Q: What surface of the target does the binder cover?

A: A patch of helices and neighbouring loops, with some strand residues, on a diguanylate cyclase from Pseudoalteromonas phenolica, or possibly one domain of it. All the structures and effects here are predictions, with no binding measurements behind them.

Q: The target sequence is: MIHDERKLVEKLNFEIDKRKKLEEKLSYEANHDHLTKLGNRKSCFENFENITKTLPFLLYFDLDNFKIANDKFGHKTGDKVLVDIAQSMCDSFGQNNCFRLGGDEFIAFSKAYPQDIELLRRTLLEPILEFGVGISIGVAKAEDGLTPDEIMHLADENMYKDKAHKIIRHQSRT

The starting binder, a minibinder of 82 residues, is: SEELVKRISDKISEANPDMMEIVEDIYNEVFLGEGPLASEENAKLSEEEKAAKFAKRASRAANANGLQIQGAIKELVEEDAQ

Taking it as the first reference, should A15L be considered a gain-of-binding mutant?

A: No, predicted binding is about neutral. The starting binder has no reliably placed complex, and the larger Leu15, in its first helix, finds no lasting contact with the target. The reference stays.

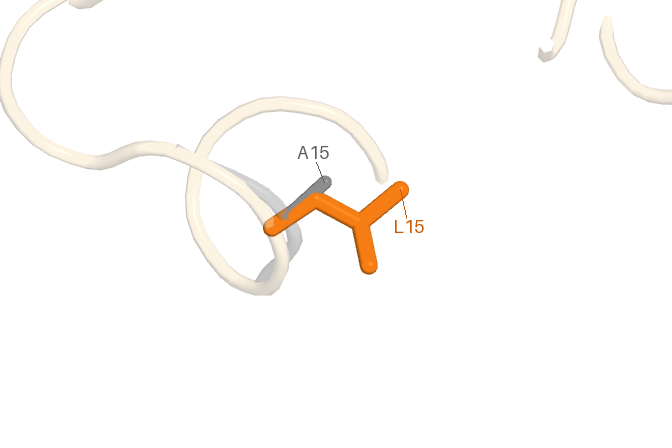
A15L, with no target residue near enough to draw; close-ups show old side chains in gray, new ones in orange and target residues in blue. In every panel, a dashed line is a polar contact in that particular model; the text counts only contacts that most of the models share.

Q: Relative to the reference, would S13K/N63T be expected to raise or lower binding?

A: Raise it, most likely. The binder now has a defined position, with Thr63 in its third helix resting against the target's Leu119, while Lys13 in the first helix makes no persistent contact. Threonine's methyl group may suit a leucine neighbour better than asparagine's amide does, but the two changes are not separated. This mutant becomes the reference.

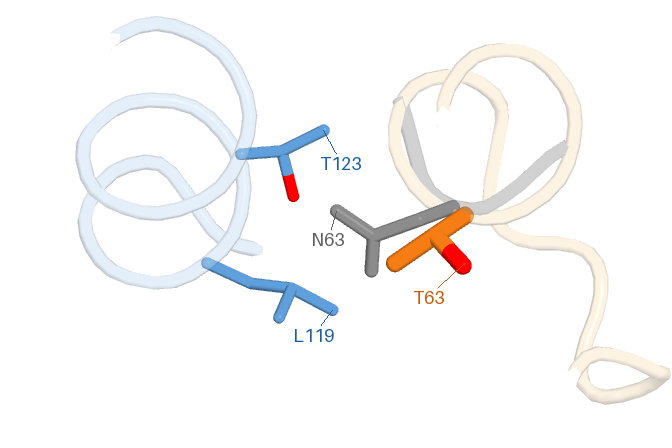
N63T beside the target's Leu119 and Thr123.

Q: Predict the consequence of D25R/T63L for target engagement.

A: Probably much weaker engagement, with no dependable complex. In the reference, the binder's Asp25 in the first helix lies against the target's Gln95, and Thr63 against its Leu119. One change reverses a charge and the other enlarges a contact residue, so either could upset the fit.

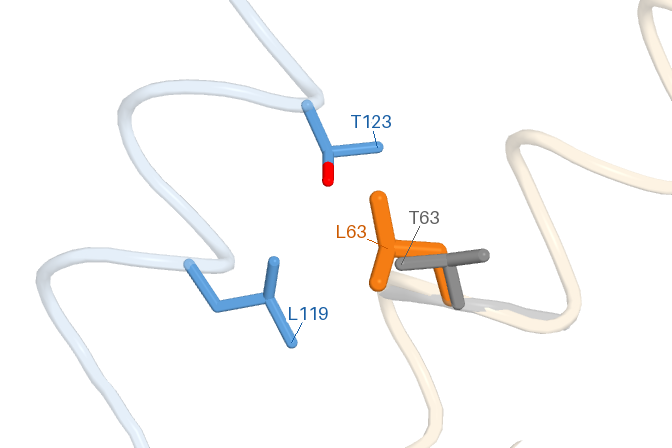
T63L near the target's Leu119 and Thr123.

Q: After L37Q/A64Y, does the binder attach better than before?

A: No, it is predicted to attach about as before. The binder's loop residue Leu37 touches the target's Lys37, Gln87 and Cys90. Glutamine keeps Cys90 and hydrogen-bonds to the target's Gln95 and Thr36 backbone. In the third helix, Ala64 meets only the target's Ser92, whereas tyrosine also reaches Phe93 and Leu120 and hydrogen-bonds to Ser110.

Elsewhere, the binder's Lys56 gains a salt bridge to the target's Glu126, Arg60 shifts toward the target's Ser88 and Asp91, and Asp25 and Ala61 lose their contacts. Gains and losses may cancel, and the reference stays.

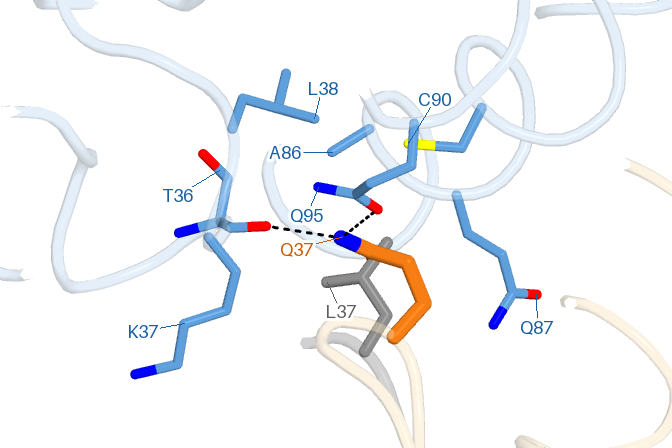
L37Q among target residues including Thr36, Lys37, Gln87, Cys90 and Gln95.

Q: What's the likely effect of E29K/A61S/A64L?

A: Likely a loss in binding, and the binder's placement becomes uncertain. Its Glu29, in the first helix, only grazes the target's Gln87 and Gln95, while Ala61 and Ala64 in the third helix sit against the target's Asp91 and Ser92. Enlarging those close contacts might disturb the helix's seating, though the charge reversal could also contribute.

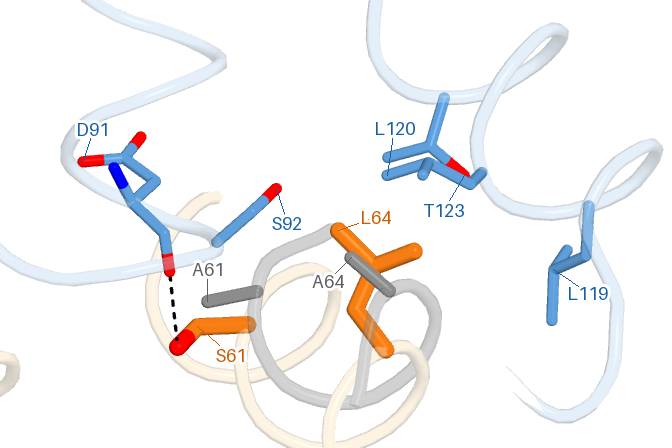
A61S and A64L near the target's Asp91, Ser92, Leu119, Leu120 and Thr123.

Q: What's the effect of E29F/R57K/A61Y on binding?

A: Negative, and strongly so in the prediction, which no longer settles on a complex. The binder's Arg57, in the third helix, lies along the target's Gln87 and forms a salt bridge with its Asp91. Lysine keeps the charge but lacks arginine's broad hydrogen-bonding tip. Aromatic rings at binder positions 29 and 61 could also crowd the same area.

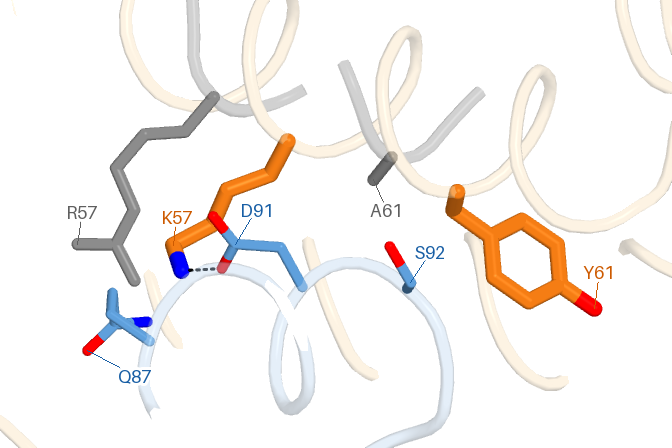
R57K and A61Y beside the target's Gln87, Asp91 and Ser92.

Q: Should E21R/R60V/A61S be considered a gain-of-binding mutant?

A: No, it is predicted to lose binding heavily, leaving no trustworthy arrangement. The binder's Glu21, in the first helix, only brushes the target's Asn96, but Arg60 in the third leans on the target's Thr123 and forms a salt bridge with Glu126. Valine has neither that reach nor that charge, making it a plausible cause, though the other changes are not cleared.

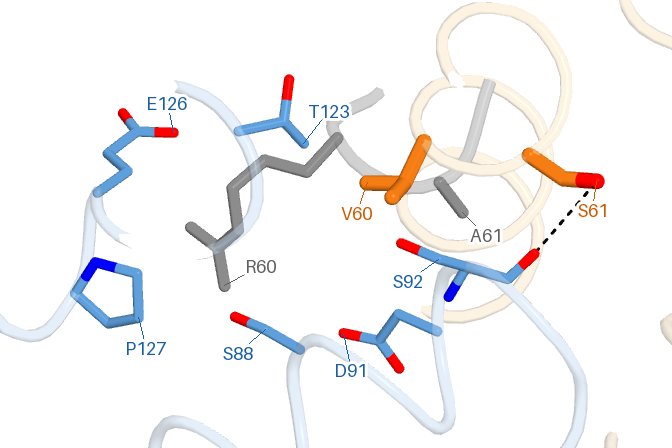
R60V and A61S near the target's Asp91, Ser92, Thr123 and Glu126.

Q: Would D18Y/P36Q be expected to raise or lower binding?

A: Lower it sharply, most likely, with the binder's position unresolved. Tyrosine cannot form the salt bridge that Asp18, in the first helix, makes with the target's Lys111. The binder's Pro36 rests against the target's Lys37 and Gln95, and replacing its rigid ring may loosen the loop.

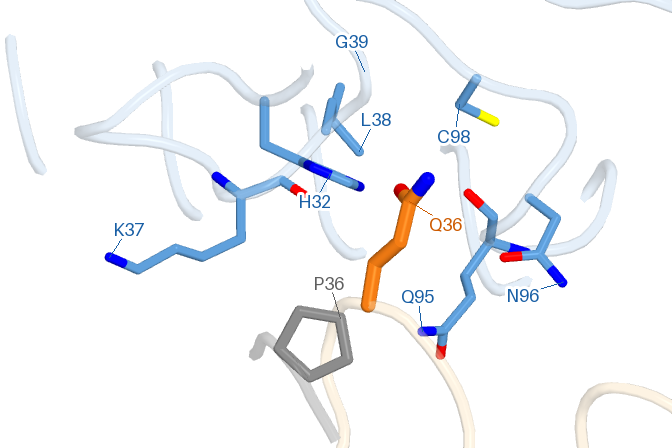
P36Q near target residues including Lys37, Gln95 and Asn96.

Q: Predict the consequence of V5A/I22R/T63I for target engagement.

A: Probably far weaker engagement, without a clear binding mode. The binder's Val5 makes no lasting contact, but Ile22, further along the first helix, covers the target's Asp91, Phe93 and Gly94. Arginine puts a large charged group there, while isoleucine at binder position 63 removes a hydroxyl and adds bulk beside the target's Leu119. Both larger hydrophobic replacements for Thr63 accompany losses, though neither comes alone.

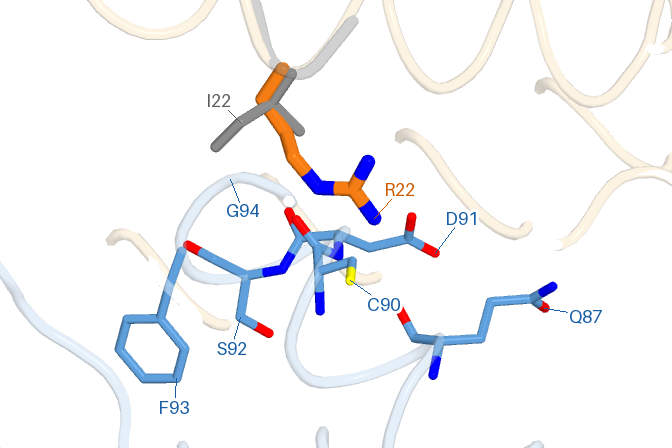
I22R beside the target's Asp91, Ser92, Phe93 and Gly94.

Q: After I22K/R57H/A64Q, does the binder attach better?

A: No, it is predicted to attach far less well, and its placement is lost. The changes alter the binder's contacts all along the target's stretch from Asp91 to Gly94. Histidine, shorter than Arg57 and mostly uncharged, is unlikely to keep the salt bridge to the target's Asp91, but no single change can be blamed.

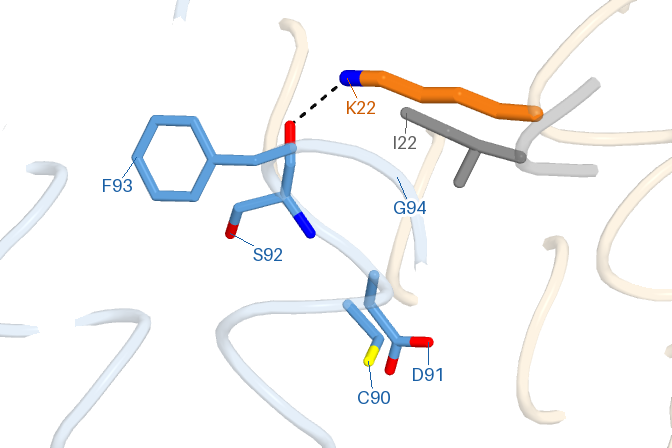
I22K next to the target's Cys90 through Gly94.

Q: What's the likely effect of A64L alone?

A: Likely a large loss in binding, with no reliable complex. This change by itself is enough, so leucine seems poorly accommodated where this reference holds Ala64 against the target's Ser92. Size alone does not explain it, since tyrosine is tolerated there alongside L37Q.

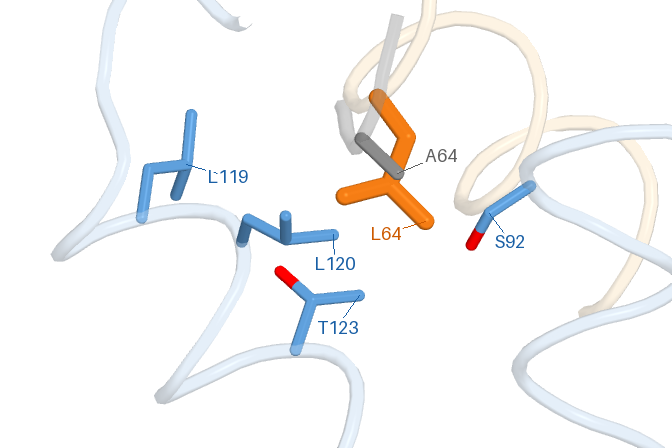
A64L near the target's Ser92, Leu119, Leu120 and Thr123.

Q: What's the effect of D25M/R57K/A61I on binding?

A: Negative, by a wide predicted margin, and the docking is uncertain. Methionine replaces the binder's acid beside the target's Gln95. The other changes both face the target's Asp91, where lysine may pair less well than arginine and branched isoleucine may not fit alanine's space.

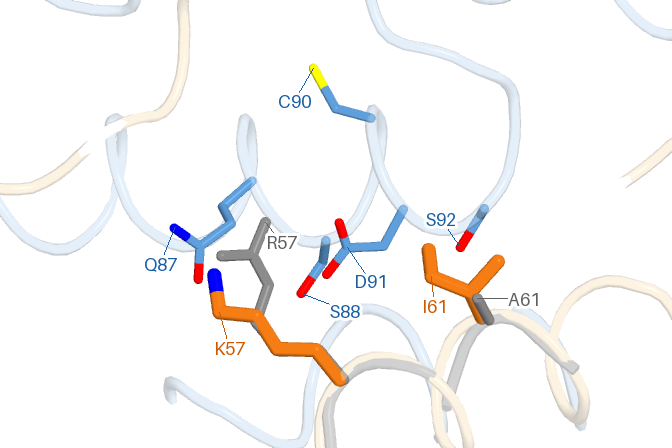
R57K and A61I beside the target's Gln87, Ser88, Asp91 and Ser92.

Q: Should I22A/R57L/A64S be considered a gain-of-binding mutant?

A: No, a large loss is predicted, with no settled complex. Alanine gives up most of the surface that the binder's Ile22 offers the target's Phe93 and Gly94, leucine cannot form a salt bridge with Asp91, and serine adds a hydroxyl beside Ser92. Every mutant replacing the binder's Arg57 fares badly, though always with other changes present.

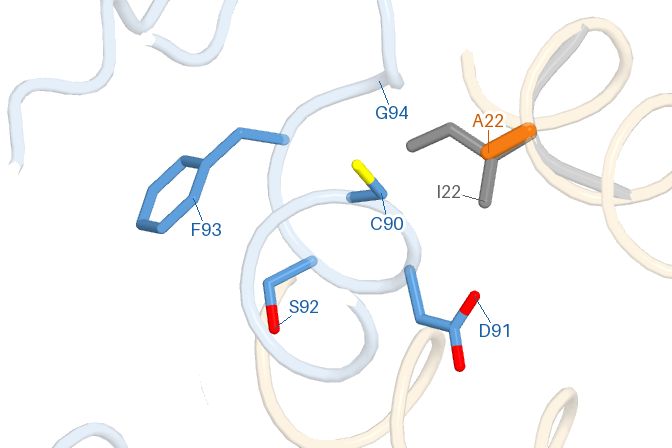
I22A next to the target's Cys90 through Gly94.

Q: Would D18E/I26T be expected to raise or lower binding?

A: Lower it greatly, most likely, and the binder has no dependable position. Glutamate keeps the charge that pairs with the target's Lys111, but its extra length may change the geometry. Threonine shrinks the contact between Ile26, also in the binder's first helix, and the target's Asp91. Either mild-looking change could matter.

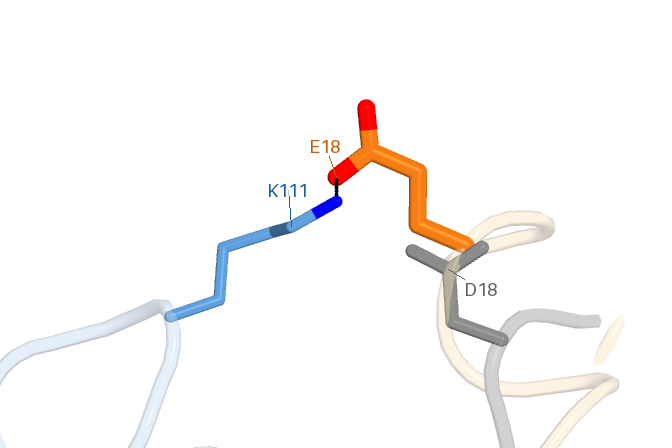
D18E beside the target's Lys111.

Q: Predict the consequence of R7K/A15L/I22K for target engagement.

A: Probably stronger engagement. The binder's position 7 stays out of contact, but Leu15 now rests against the target's Lys111, which also gains a salt bridge from the binder's Glu14. Lys22 gives up isoleucine's contacts with the target's Asp91 and Phe93, keeps Gly94 and hydrogen-bonds to the Ser92 backbone. The binder's Arg60 gains a hydrogen bond to the target's Ser88 and lies less closely against Glu126, while Asp25 and Ala61 lose their contacts.

The first helix seems better anchored, although no change earns sole credit: A15L is neutral on the starting binder, and I22K also appears in a losing mutant. This becomes the reference.

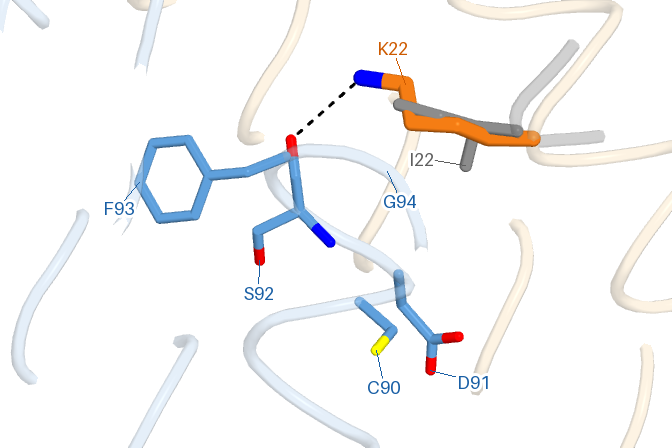
I22K beside the target's Ser92, Phe93 and Gly94.

Q: After L37D/A64L, does the binder attach better?

A: No, it is predicted to attach much less well. Aspartate at binder position 37 still touches the target's Lys37 but loses Gln87 and Cys90. Leu64 extends from the target's Ser92 to Phe93, and the binder's Arg60 loses its hydrogen bond to Ser88. A short, charged side chain may be a poor cover for the surface around the target's Cys90.

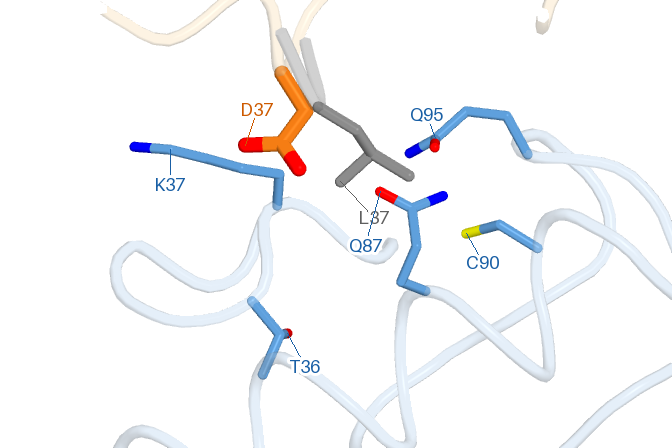
L37D near the target's Thr36, Lys37, Gln87, Cys90 and Gln95.

Q: What's the likely effect of A64L alone on this reference?

A: Likely a gain in binding. Leucine keeps the target's Ser92 and adds the nonpolar Phe93 and Pro114. The binder's Lys22 also settles against Ser92, while Arg60 loses its hydrogen bond to Ser88. This points to L37D as the cause of the previous loss. Since A64L hurts the earlier reference, its benefit depends on the R7K/A15L/I22K background, perhaps through a shift in how the helices sit. It is carried forward.

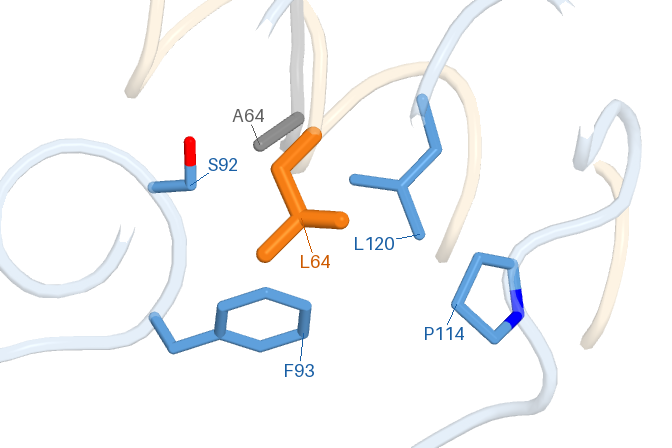
A64L among the target's Ser92, Phe93, Pro114 and Leu120.

Q: Which design is best overall?

A: That one, carrying R7K/S13K/A15L/I22K/N63T/A64L. It is predicted to bind far better than the start, with a well-defined interface.

Its sequence is: SEELVKKISDKIKELNPDMMEKVEDIYNEVFLGEGPLASEENAKLSEEEKAAKFAKRASRAATLNGLQIQGAIKELVEEDAQ

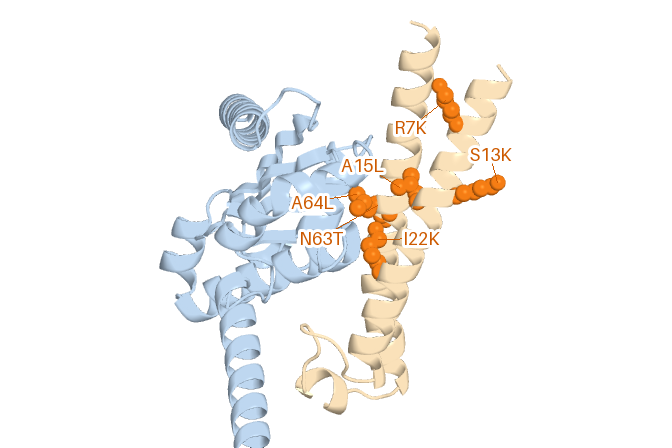
The final complex, with the target pale blue, the binder pale orange and side chains that differ from the start as orange spheres.

Q: What does this target want from a binder?

A: The predictions favor complementary charges around a nonpolar patch. On the binder's first helix, acidic Glu14 and Asp18 pair with the target's Lys111, with Leu15 alongside. Lys22 offers a hydrogen bond to the target's Ser92 backbone, and hydrophobic Ile26 lies against its Asp91. The binder's loop uses Pro36 against the target's Gln95 and uncharged Leu37 against Cys90.

On the third helix, long, basic Arg57 and Arg60 pair with the target's Asp91, and Arg60 also with Glu126. Compact Thr63 meets the target's Leu119 and Thr123, while hydrophobic Leu64 and Leu67 together cover its Phe93, Pro114 and Leu120. Further along, the binder's Gln68 hydrogen-bonds to the target's Ser110, and Glu75 pairs with its Lys141.

The clearest things to avoid in the binder are aspartate at position 37 and leucine at 64 without the supporting first-helix changes. On evidence from combined changes only, the predictions also discourage replacing Asp18, Arg57 or Arg60, or enlarging Ala61 or Thr63.